Researcher: The starting design is a nanobody against a type II toxin-antitoxin system RelE/ParE family toxin from Bacteroidota.

Target: MNPKYTVIWERNALVEFKSILTYLHTQSSNASRIVKLKMLDRVELLKSNPRLAEADKLKSHPNTNFHAFVVFSYRLTYQIVEKEKLIRILRIRHTSKEPLNY

Starting binder: EVQLVESGGGLVQPGGSLRLSCAASGFTSSDYANAWFRQAPGKEREGVSGIFLDGELAYYADSVKGRFTISSDNAKNTVYLQMNSLRPEDTAVYYCARSDYWTSDAAWKVIPAYWGKGTLVTVSS

How does it sit?

Modeller: All structures and binding effects here are predictions, with no assay behind them. Numbering is sequential along each chain. The binder's CDR3 runs along the target's Thr6–Trp9 strand, CDR1 meets target Arg11, Val15 and Lys18, and CDR2 covers helical residues including Leu14, Phe17, Lys36 and Leu40.

Researcher: Binder Phe52 rests on target Leu14, and binder Tyr101 on target Ile8. Could F52D with Y101M boost binding?

Modeller: No, it likely reduces binding, and no reliable pose emerges. A charge beside leucine is a plausible cost, though the substitutions aren't separated.

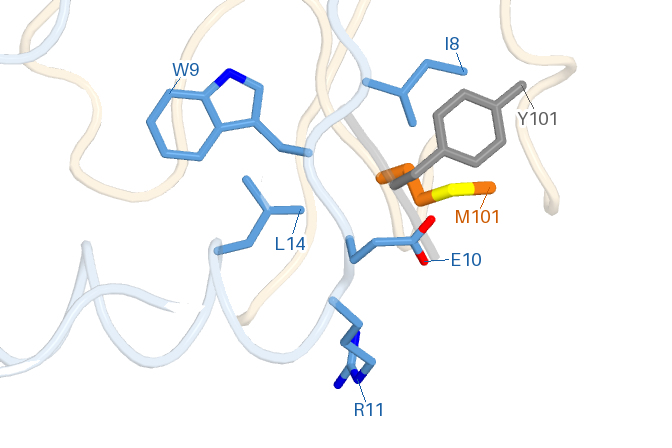
Y101M near target Ile8 and Glu10, with the old side chain gray, the new one orange and target residues blue. Only one of the repeated predictions is pictured each time, with dashes for its possible hydrogen bonds; some don't hold up in repeat predictions, and the text doesn't count them.

Researcher: Binder Ser29 grazes target Arg11. If we swap in S29T and F52L, again at the Leu14 contact, does the hold change?

Modeller: Yes, it is predicted to loosen, leaving the pose uncertain. Leucine is hydrophobic too, so the ring's shape may matter.

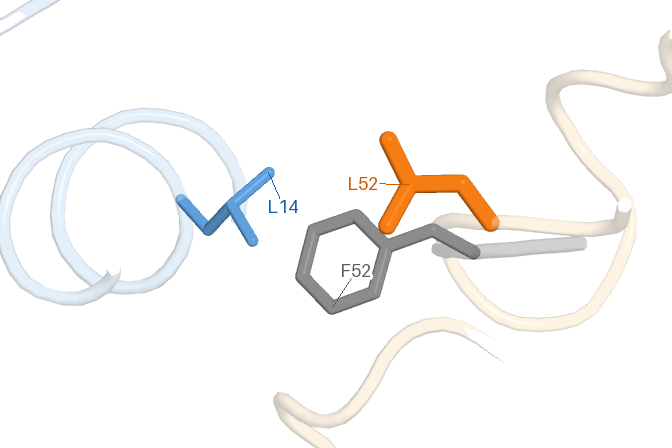
F52L beside target Leu14.

Researcher: Binder Leu53 touches target Phe17 and Lys18, while binder Glu56 salt-bridges target Lys36. Is the L53F, E56I mutant a better binder?

Modeller: Yes, far better in the prediction, and it becomes the parent. Phe53 keeps the Lys18 contact, Ile56 settles against target Phe17, Lys18 and Leu21, and binder Leu57 gains target Trp9 and Phe17. Burying this hydrophobic patch probably outweighs the lost salt bridge.

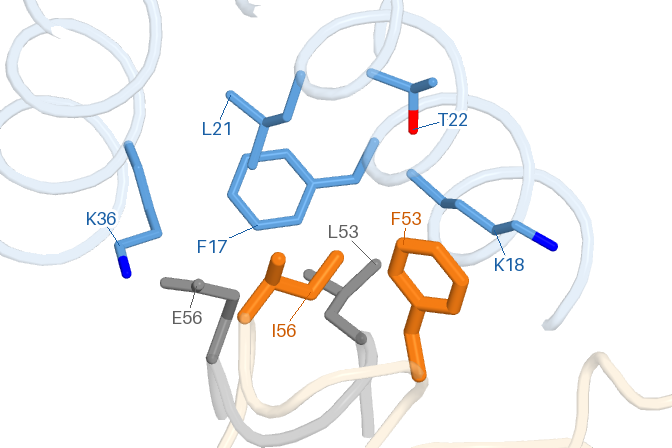
E56I and L53F among target Phe17, Lys18, Leu21 and Lys36.

Researcher: In the binder, Asp31 contacts target Arg11, Val15 and Lys18; Leu57 covers Trp9, Phe17 and Leu40; Asp100 skims Trp9–Arg11 and Leu14; and Asp105 hydrogen-bonds to Thr6. What's the outcome of D31G, L57M, D100P and D105Y?

Modeller: A large predicted reduction, without a dependable pose. All three loops change, so no one substitution can be blamed.

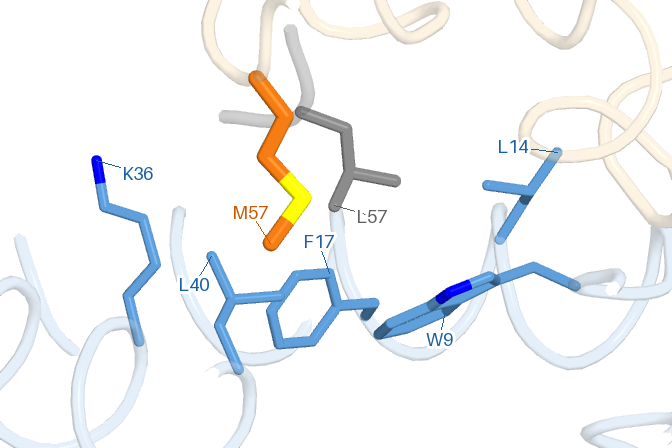
L57M laid onto the parent's pose, near target Trp9, Phe17 and Leu40.

Researcher: Binder Lys109 touches target Thr6 and hydrogen-bonds to target Glu84's backbone. Is K109E, with D100F at that light contact near Arg11, a gain-of-affinity pair?

Modeller: No, predicted affinity falls sharply and the placement is unclear. Glutamate cannot donate lysine's hydrogen bond, and phenylalanine may crowd the loop.

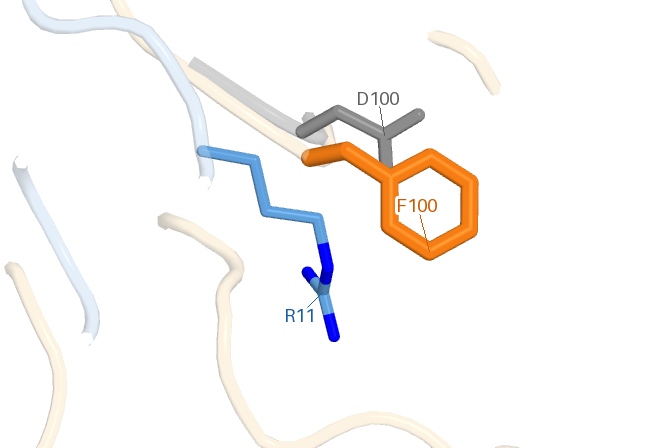
D100F laid onto the parent's pose, beside target Arg11.

Researcher: Binder Tyr101 lies against target Ile8, and binder Trp108 has no lasting contact. Could Y101R with W108Y boost binding?

Modeller: Yes, it likely does, and this is the new parent. Arg101 keeps Ile8 and adds a salt bridge to target Glu10, its long chain suiting both neighbours. That probably helps, although Tyr108, with no lasting contact here, could contribute.

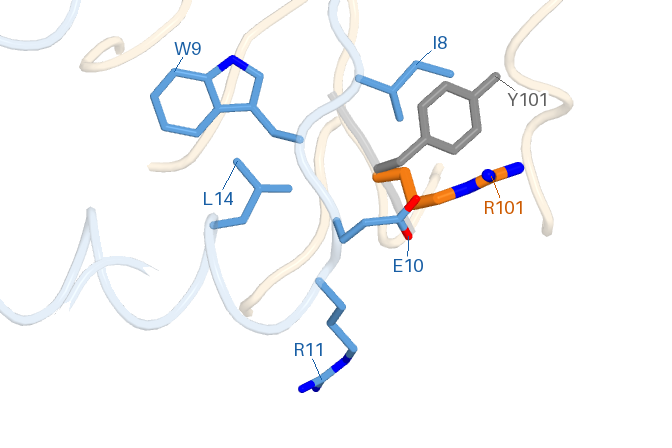
Y101R near target Ile8 and Glu10.

Researcher: Binder Ser30, Asp31 and Phe53 all meet target Lys18, with Asp31 also on Val15. Binder Trp102 covers target Trp9 and Leu14 and pairs backbones with Trp9. Do S30Y, D31W, F53Q and W102M change the hold?

Modeller: Yes, the modelled hold is much weaker, with no trustworthy pose. Losing Asp31's salt bridge or the aromatic at 102 could each hurt.

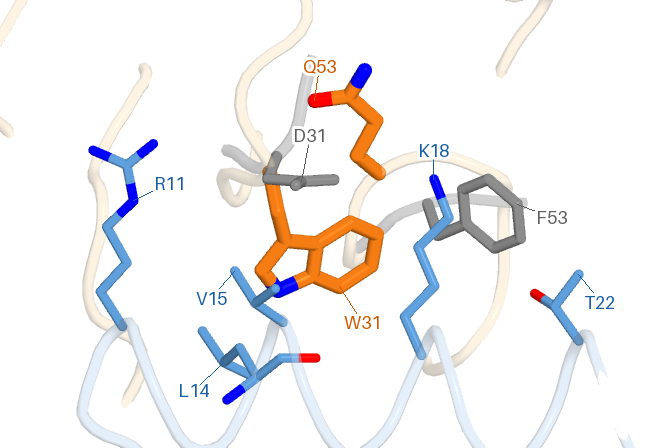
D31W and F53Q near target Arg11, Val15 and Lys18.

Researcher: Binder Gly55 makes no steady contact, Ile56 and Leu57 cover the target's patch around Phe17, and Arg101 pairs with target Glu10. Does the G55S, I56L, L57V, R101H mutant beat the parent?

Modeller: No, it is predicted to be far poorer, and its pose is unresolved. The hydrophobic side chains may fit less well, and histidine, shorter and mostly neutral, is unlikely to keep the salt bridge.

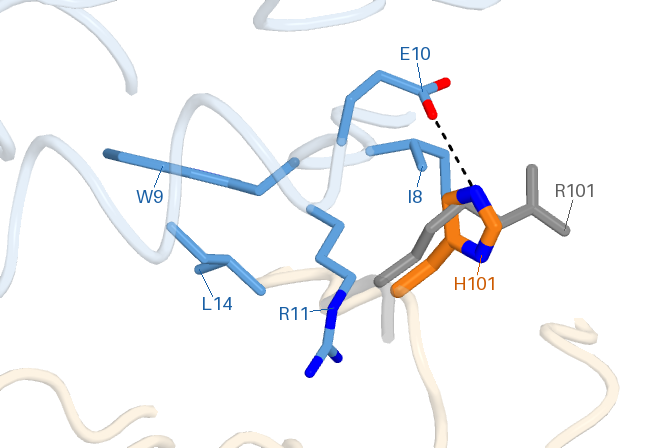
R101H near target Ile8 and Glu10.

Researcher: What comes of W102Y, at the contact with target Trp9 and Leu14, plus A107G, which is off the interface?

Modeller: No meaningful shift is predicted, so the parent stays. Tyr102 keeps both contacts and the backbone hydrogen bond, suggesting that a smaller aromatic suffices.

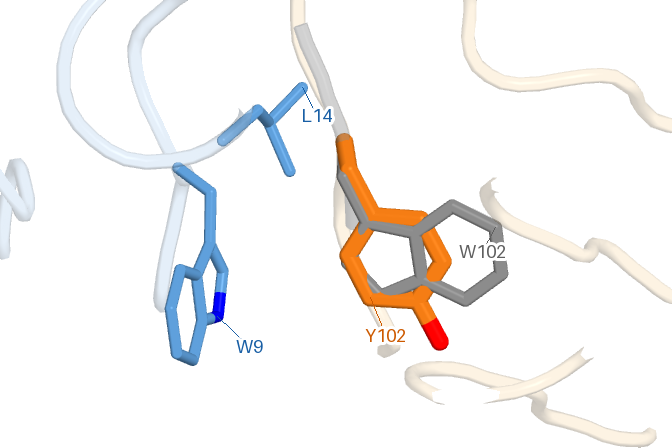
W102Y against target Trp9 and Leu14.

Researcher: Binder Ser29 brushes target Arg11, and Phe53 leans on target Lys18. Do S29N and F53P gain affinity?

Modeller: No, computed affinity drops steeply, and no convincing pose remains. Proline's constrained backbone may distort CDR2.

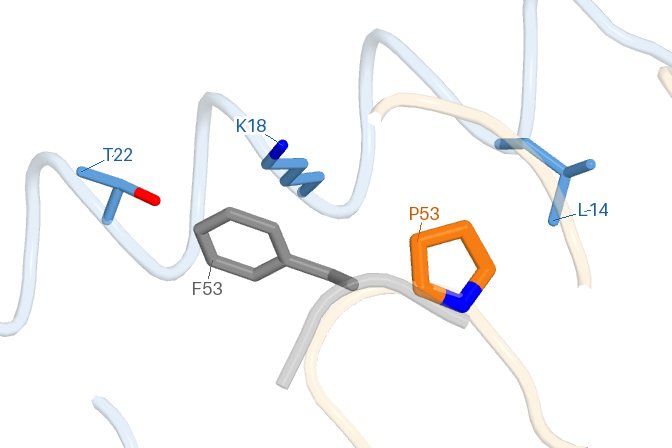
F53P near target Leu14 and Lys18.

Researcher: In this parent, binder Phe52 touches target Leu14 and Lys18, and Asp100 lies against target Arg11, backbones hydrogen-bonded. Could F52S with D100Y boost binding?

Modeller: No, it likely reduces binding greatly. Ser52 keeps only Leu14, Tyr100 loses steady contact, and binder Asp31 moves its salt bridge from Lys18 to Arg11. The original residues may help seat the neighbouring loops.

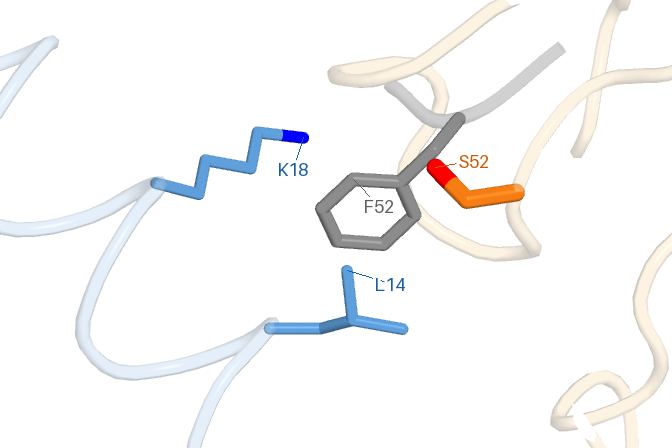
F52S near target Leu14 and Lys18.

Researcher: Binder Phe53 meets target Lys18, Asp100 meets Arg11, and Arg101 meets Ile8 and Glu10. Binder Thr103 touches Ile8 and hydrogen-bonds to target Val7's backbone. Do F53W, D100E, R101W and T103L alter the hold?

Modeller: Yes, it is expected to weaken greatly. Contacts with Lys18 and Ile8 survive, but the Glu10 salt bridge and the hydrogen bonds to Arg11 and Val7 go. Hydrophobic bulk apparently cannot replace those polar links.

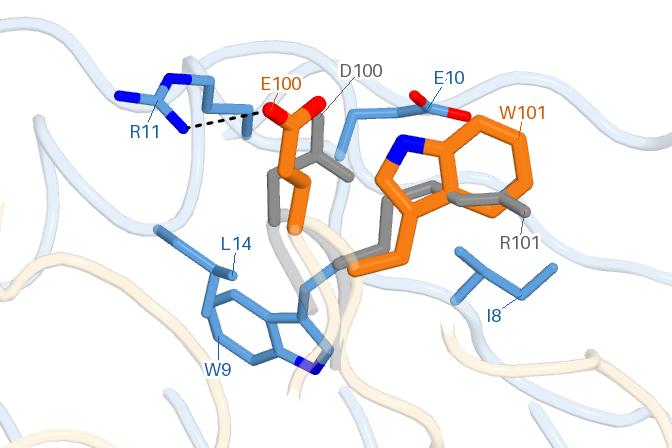
R101W and D100E near target Ile8, Glu10 and Arg11.

Researcher: Binder Leu57 covers target Trp9, Phe17 and Leu40, and Asp105 touches target Thr6. Is the L57S, D105N mutant better?

Modeller: No, it is far poorer in the model. Asn105 still touches Thr6 and hydrogen-bonds to it, but Ser57 only grazes Leu40, and binder Ile56 slips off Phe17 and Lys18. Uncovering the hydrophobic patch is the likelier cause.

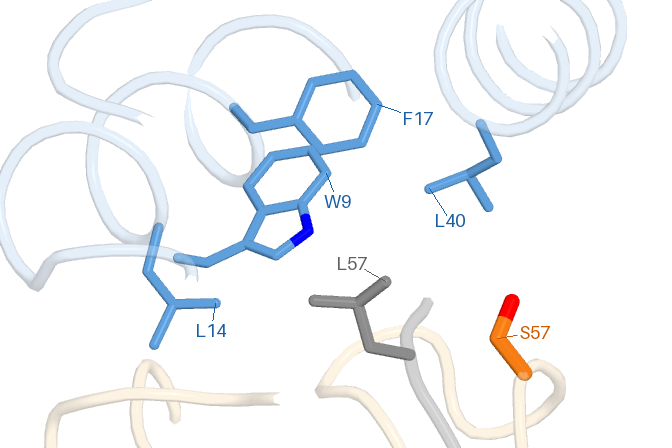
L57S near target Trp9, Phe17 and Leu40.

Researcher: Binder Ala33 and Asn34 lack steady contacts, Phe53 touches target Lys18, and Trp102 covers target Trp9 and Leu14. What's the outcome of A33P, N34M, F53G and W102Y?

Modeller: A predicted improvement, and all four carry forward. Pro33 reaches Leu14, Met34 stays off the target, Gly53 hardly meets Lys18, and Tyr102 preserves its contacts. Binder Ser30 now hydrogen-bonds to Lys18, and Tyr32 touches target Arg11. W102Y looked neutral earlier, so better seating of CDR1 may explain the gain.

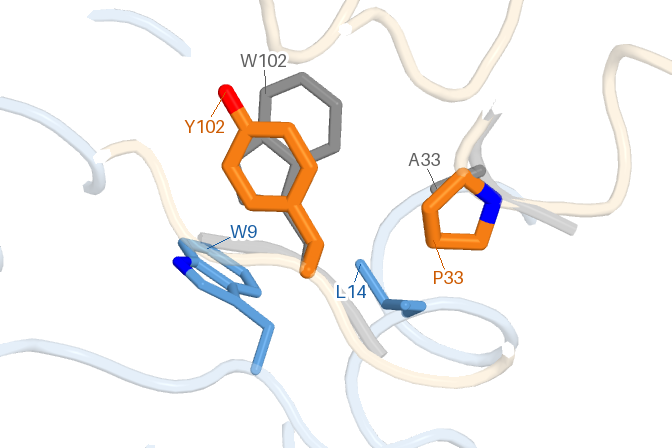
W102Y and A33P near target Trp9 and Leu14.

Researcher: Neither binder Ala107 nor Ala113 steadily touches the target. Are A107G and A113D gain-of-affinity substitutions?

Modeller: No, predicted affinity is about unchanged, and neither is kept. Both stay off the interface, which probably explains the tolerance.

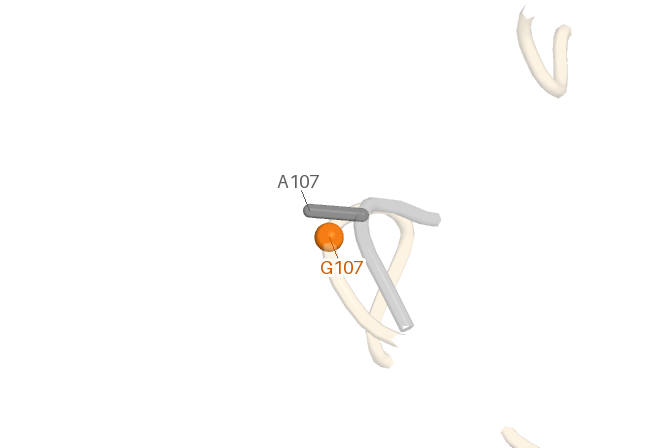
A107G, with no target residue close enough to show.

Researcher: Binder Ser30 bonds to target Lys18, Tyr32 touches Arg11, Pro33 touches Leu14, and Tyr102 covers Trp9 and Leu14. Could S30R, Y32G, P33L and Y102A boost binding?

Modeller: No, binding likely falls a long way. All three CDR1 positions lose contact. Ala102 keeps Leu14 and the backbone bond but no longer covers Trp9, and binder Asp105 leaves target Thr6. The losses probably add up.

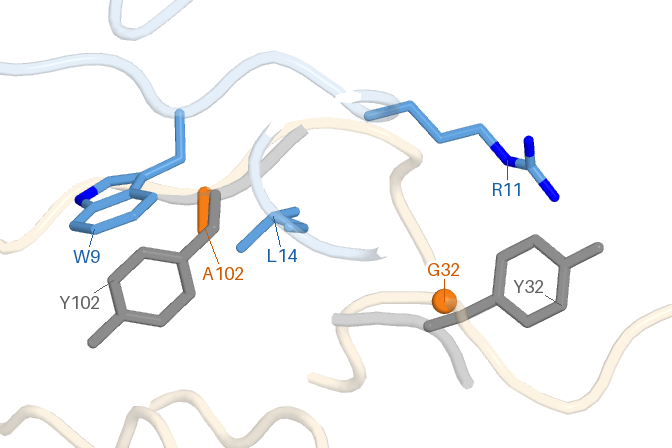
Y102A and Y32G near target Trp9, Arg11 and Leu14.

Researcher: Binder Ser29 and Ile111 have no steady partners in this parent. With S29V and I111P, is the hold any different?

Modeller: Not really; it is predicted to match the parent, which stays. Neither new residue engages the target, so the interface is presumably undisturbed.

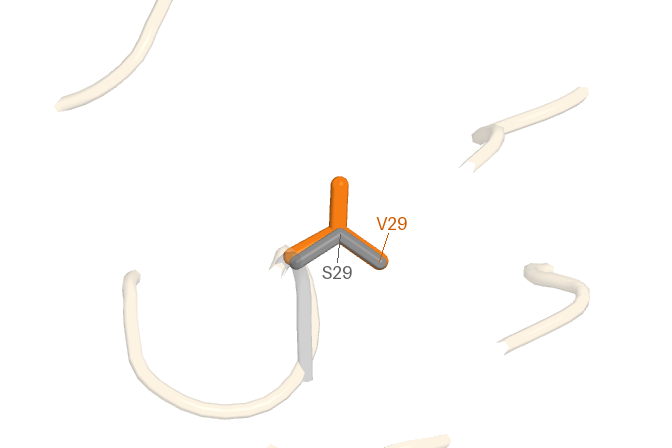
S29V, with no target residue near enough to draw.

Researcher: Binder Ile56 covers target Phe17, Lys18 and Leu21, and Tyr108 now rests on target Thr6, Ile8 and Leu86. Is the I56Q, Y108G mutant better?

Modeller: No, it is predicted to be much poorer, with no credible pose. Making one side chain polar and removing the other probably weakens two largely hydrophobic contacts.

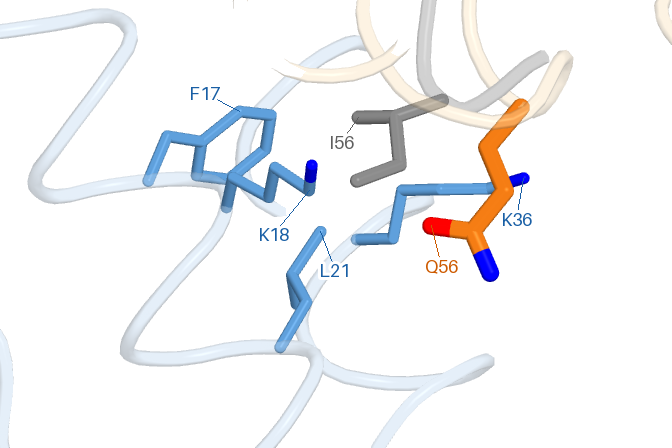
I56Q laid onto the parent's pose, near target Phe17, Lys18 and Leu21.

Researcher: Which design comes out best?

Modeller: The one carrying A33P, N34M, L53G, E56I, Y101R, W102Y and W108Y relative to the start. Its predicted binding is far better, and its interface is confidently modelled.

Final binder: EVQLVESGGGLVQPGGSLRLSCAASGFTSSDYPMAWFRQAPGKEREGVSGIFGDGILAYYADSVKGRFTISSDNAKNTVYLQMNSLRPEDTAVYYCARSDRYTSDAAYKVIPAYWGKGTLVTVSS

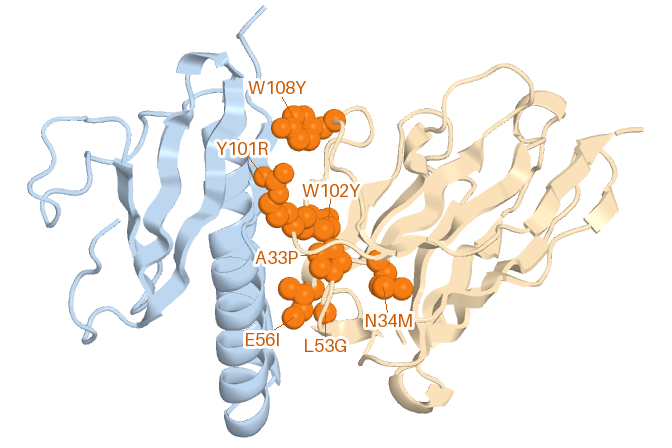
The final complex, with the target pale blue, the binder pale orange and side chains that differ from the start as orange spheres.

Researcher: So what does this target want?

Modeller: The predictions favor hydrophobic cover on its helices: binder Pro33 and Phe52 on target Leu14, Ile56 on Phe17 and Leu21, and Leu57 on Trp9 and Leu40. Along its strand they favor a tyrosine or tryptophan at binder 102, paired with Trp9's backbone, and Tyr108 over Ile8 and Leu86.

They also favor matched polar partners: binder Arg101 for target Glu10, Ser30 and Asp31 for Lys18, Thr103 for Val7's backbone, Ser104 for Lys47, and Asp105 for Thr6.

They argue against polar replacements at binder 56 or 57, stripping the aromatics at 102 or 108, and replacing Phe52, Asp31 or Asp100. These substitutions all came in groups, so the case for any single position remains an inference.